Q: One arginine stands out at this site. What does it belong to?

A: The target, a protein tyrosine phosphatase, where it is part of the conserved phosphate-binding motif.

Q: Here are the sequences.

Target: MDLDWPGCRNVRDVGGLPTADGRVVREGVLIRADSLQYLNADGIEAVRRSGVSRILDLRGDGEVAIAPTPFTGTPLAVRQSLADPADPDHGQATIVAACTWMLDKRPELFAAAVKAIADEQDGAVVVHCHGGKDRTGMIVALALSVAGVPEEEIVADYYLTQSRLAQWLEEQLAEEPEVAKHPEMIEFRDTRAESIVAILRHLDEKYGGPEAYLRHGGLTDEDLEKLRARLVA

Starting binder: SEEEVLEKKKRKVEKLLSKSNLSDERKELIRELHEKHPKKPISIWRDFIRNVDNEESEETFLKKFNQFESLLDNHAKRLIRFFLFLF

How do they meet, and how do we know?

A: All structures and binding effects here come from evaluating computer-generated interfaces, with nothing measured. Binder helix 1 lies against the target's E175, E176 and E178. Helix 3 runs from that acidic patch to target Q37, Y38 and I66, and helix 4 reaches toward the arginine, R135. Mutations are always in the binder, and each variant is compared with the baseline, the best design so far.

Q: Does F82->A reduce the binder's hold on the target?

A: No, the predicted hold becomes much firmer. In helix 4, F82 rests against target Q92, A93 and F188. With alanine the binder shifts, placing this residue against target E63 and H130, and binder K9 gains a salt bridge to target E178. A small side chain probably permits a closer fit. This becomes the baseline.

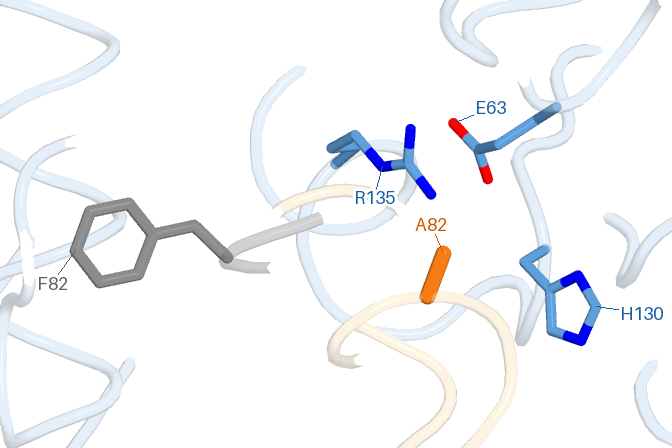
F82->A near target E63, H130 and R135, with the old binder laid onto the new pose, the old side chain gray, the new one orange and target residues blue. Each close-up shows one of several predicted models, with close polar atoms joined by dashes; the text counts only contacts that most of the models share.

Q: Would K9->E/P41->Y outcompete the baseline?

A: No, it is predicted to lose badly, with no reliable placement on the target. K9, in helix 1, forms salt bridges with target E176 and E178, so a glutamate could be repelled there. Loop residue P41 only grazes target E176, and its replacement may also contribute.

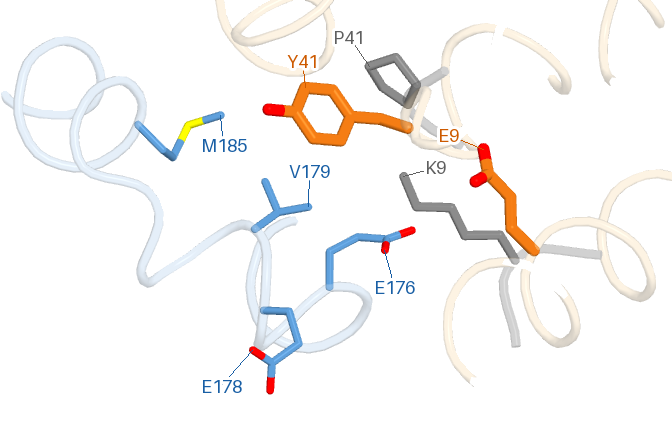
K9->E/P41->Y with target E176, E178, V179 and M185.

Q: Does L71->I/L86->G hold on more tightly?

A: Seemingly yes, the modelled grip improves. Helix 4 position 71 touches target G62 and I66 either way. In the terminal loop, L86 lies against target L165, W168 and L169, whereas G86 makes a backbone-to-backbone hydrogen bond with target G131. Glycine's flexibility may let the tail settle there, though the two effects are not separated. Both mutations carry forward.

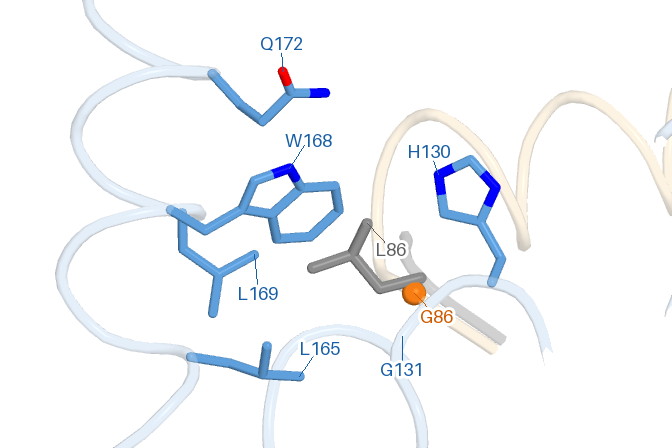
L86->G with target G131, L165, W168 and L169.

Q: I'm deciding whether to order I49->V/R81->L. Does it bind better or worse than the baseline?

A: Worse, as predicted binding drops. Position 49, in helix 3, has no lasting target contact with either residue. R81, in helix 4, hydrogen-bonds to the target's Q92 backbone, pairs with its E184 and leans on its F188. Leucine touches the latter two but cannot make the polar bonds, which is the likelier cause.

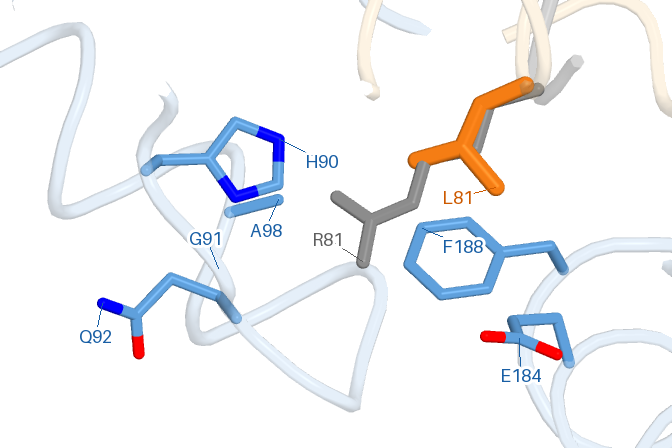
R81->L with target Q92, E184 and F188.

Q: Does E2->K still hold on as well as before?

A: Yes, about as well in the model. Neither residue at this spot in helix 1 steadily touches the target, which probably explains why reversing the charge matters little. The baseline keeps E2.

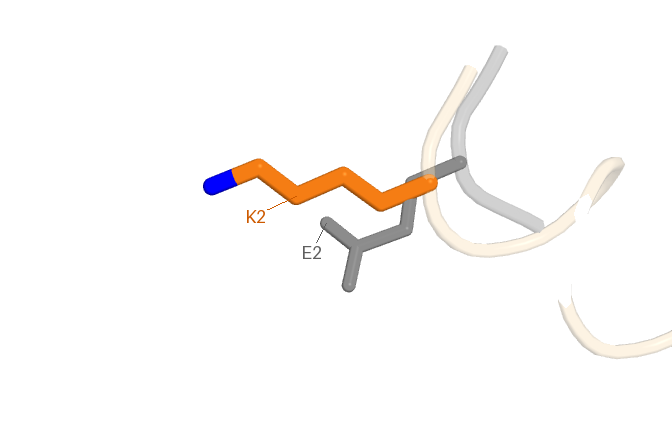
E2->K, with no target residue near enough to draw.

Q: Does D47->H/R81->A weaken the hold?

A: Yes, the predicted hold is greatly reduced, and no dependable pose emerges. D47, in helix 3, hydrogen-bonds to target Q37 and Y38, and the bulkier histidine may not fit that arrangement. Alanine cannot replace R81's hydrogen bond or salt bridge. Either change could be responsible.

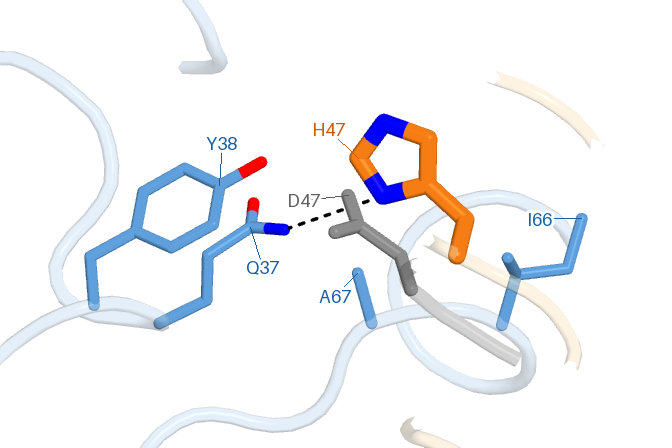
D47->H with target Q37, Y38, I66 and A67.

Q: Would H75->K/A82->F beat the baseline?

A: No, it plausibly loses by a wide margin in the prediction. H75, in helix 4, merely brushes target D89, and lysine finds no stable partner. A82 nestles against target H130 and hydrogen-bonds to it through the backbone, while F82 makes no lasting contact and the binder shifts. Crowding at 82 would fit the earlier result, though H75->K may share the blame.

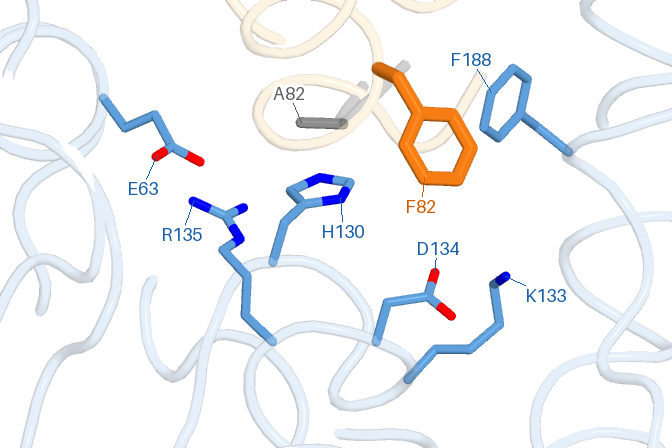
A82->F with target E63, H130, D134 and R135.

Q: Does A82->L grip more tightly?

A: Seemingly not, its modelled grip loosens. Leucine touches target E63 but gives up alanine's packing and backbone bond with target H130. Binder K77 also loses its backbone bond to target D89. As a lone mutation, this supports the inference that position 82 needs to be small.

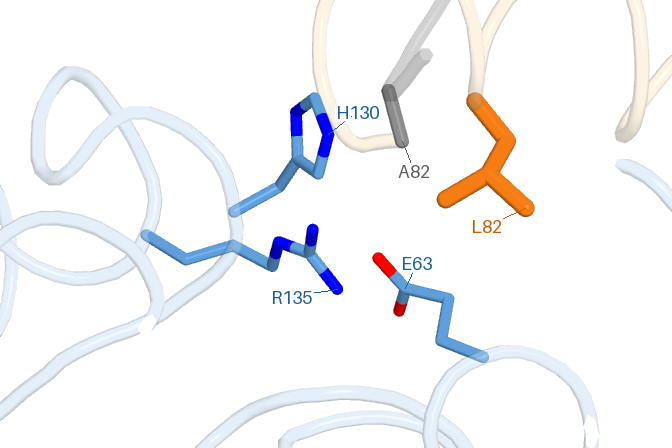
A82->L with target E63, H130 and R135.

Q: If I order N51->S, should I expect better or worse binding?

A: Neither, the prediction is about the same. N51, in helix 3, hydrogen-bonds to the target's A65 backbone and touches its P68. The shorter serine keeps only the P68 contact, suggesting that this bond adds little. N51 stays.

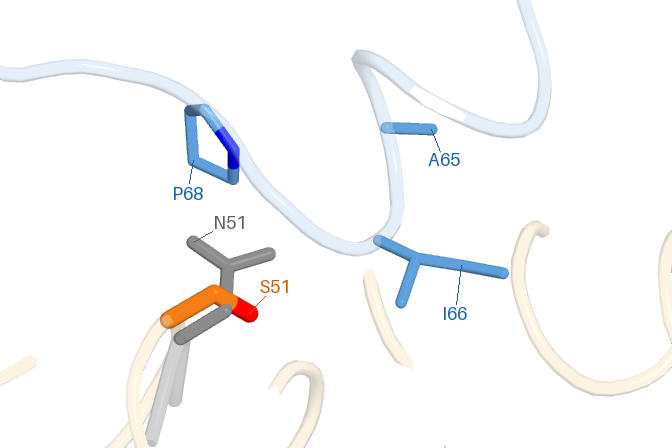
N51->S with target A65, I66 and P68.

Q: Does V5->I/F48->M hold on as well as the baseline?

A: Yes, and even better by prediction. Helix 1 position 5 sits against target E178 with either side chain. In helix 3, F48 hardly reaches target I66, whereas M48 packs against it, and binder N51 gains a hydrogen bond to that residue's backbone. Flexible methionine may suit this hydrophobic spot better than a rigid ring, but the credit cannot be divided. Both join the baseline.

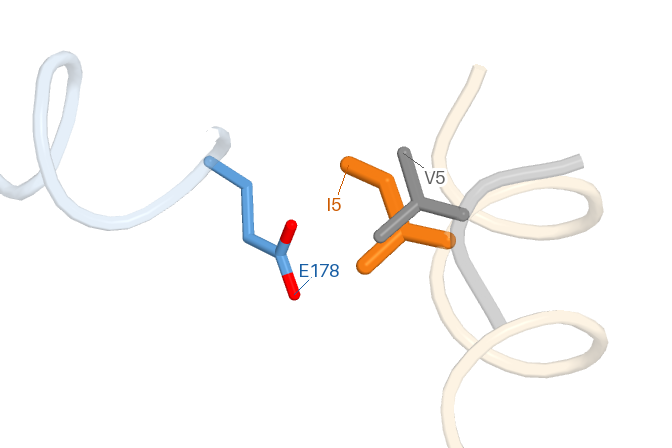
V5->I with target E178.

Q: Does R46->A/K77->R reduce the hold?

A: Yes, sharply in the prediction, which finds no trustworthy pose. Alanine removes the salt bridge from R46, in helix 3, to target E175. K77, in helix 4, touches target G91 and bonds to target D89 through its backbone, as arginine could too. R46->A is therefore the stronger suspect, though this pair alone cannot establish that.

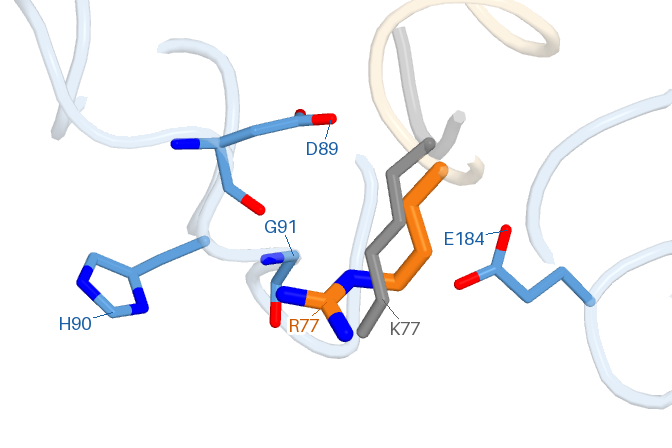
K77->R near target D89, G91 and E184, with the variant laid onto the earlier design's pose.

Q: Would L84->I/F87->M outcompete the baseline?

A: No, it is expected to lose. L84, in helix 4, only skims the target, and isoleucine settles against target V179. The terminal F87 packs among target I95, A98, C99, D134 and F188, with a backbone hydrogen bond to target R135. Methionine keeps that bond but loses I95, A98 and C99. The ring probably fills this pocket better, although L84->I could also matter.

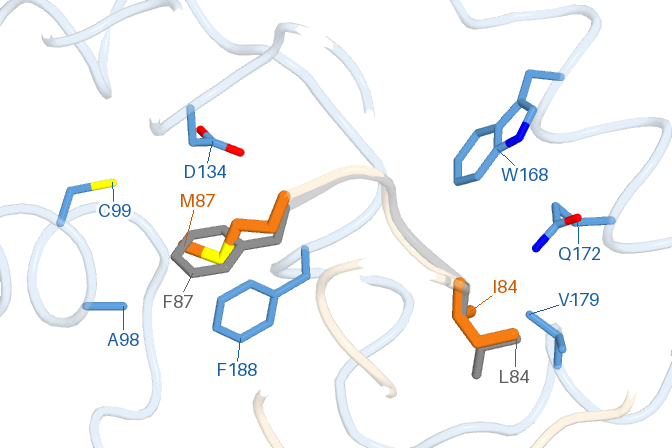
L84->I/F87->M with target A98, C99, D134, V179 and F188.

Q: Does R50->T hold on more tightly?

A: Seemingly not, the computed grip is far looser. From helix 3, R50 hydrogen-bonds to the target's Q37 backbone and lies against its Y38. Threonine makes no steady contact, presumably because it is too short to reach them.

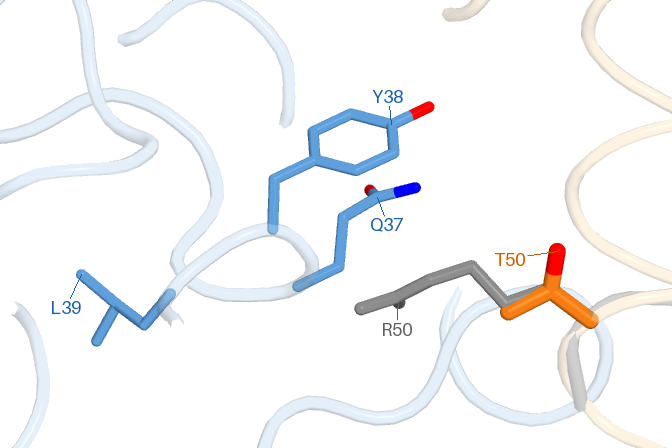
R50->T with target Q37, Y38 and L39.

Q: I'm weighing an order for E3->K/K77->R. Is it better or worse than the baseline?

A: Neither, predicted binding is about level. Position 3, in helix 1, stays clear of the target. R77 keeps lysine's contacts with target D89 and G91 and adds a salt bridge to target E184, with no evident benefit. Neither mutation is kept, but tolerance of R77 here points further to R46->A as the cause of the earlier drop.

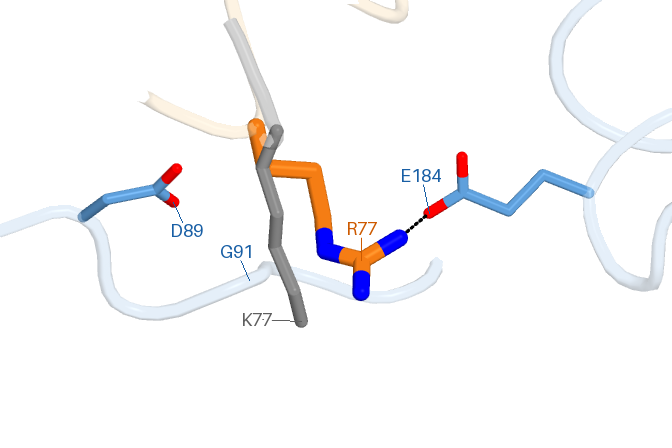
K77->R with target D89, G91 and E184.

Q: Does R81->L on its own hold on as well as the baseline?

A: No, its predicted hold is much weaker. Arginine's contacts with target G91, Q92, E184 and F188 disappear, and leucine makes no lasting replacement. Binder A82 and F83 also lose their packing against target H130, suggesting that R81 helps position this end of helix 4.

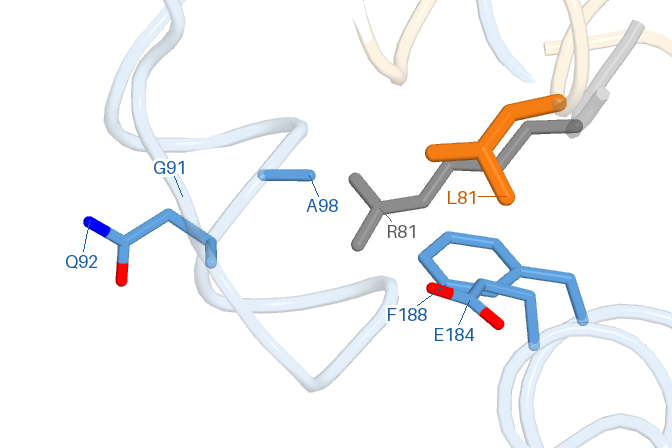
R81->L with target G91, Q92, E184 and F188.

Q: Which design comes out best overall?

A: The one carrying V5->I/F48->M/L71->I/A82/G86, where the last two come from F82->A and L86->G. It is predicted to bind far better than the start, and its interface is modelled with confidence.

Final binder: SEEEILEKKKRKVEKLLSKSNLSDERKELIRELHEKHPKKPISIWRDMIRNVDNEESEETFLKKFNQFESILDNHAKRLIRAFLFGF

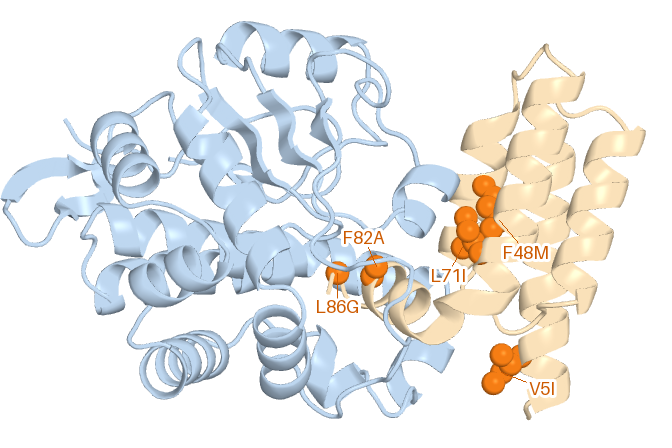
The whole final complex, with the target pale blue, the binder pale orange and side chains that differ from the start as orange spheres.

Q: What does this target want from a binder?

A: The clearest predictions, from single mutations, favor a small residue at binder position 82, beside target H130, and arginines at 50 and 81. R50 reaches target Q37 and Y38, while R81 ties together target Q92, E184 and F188.

Paired mutations give less certain support to positive K9 and R46 facing the target's E175 to E178 patch, D47 bonding to target Q37 and Y38, and an aromatic F87 in the pocket by target R135. They also favor glycine at 86, near target G131, and methionine at 48, against target I66, which arrive together with I71 and I5 respectively.

Binder positions 2, 3, 51 and 77 appear to tolerate the substitutions tried. The predictions argue against bulk at 82, shorter uncharged residues at 50 or 81 and, more tentatively, removing or reversing the positive charges that face the target's glutamates.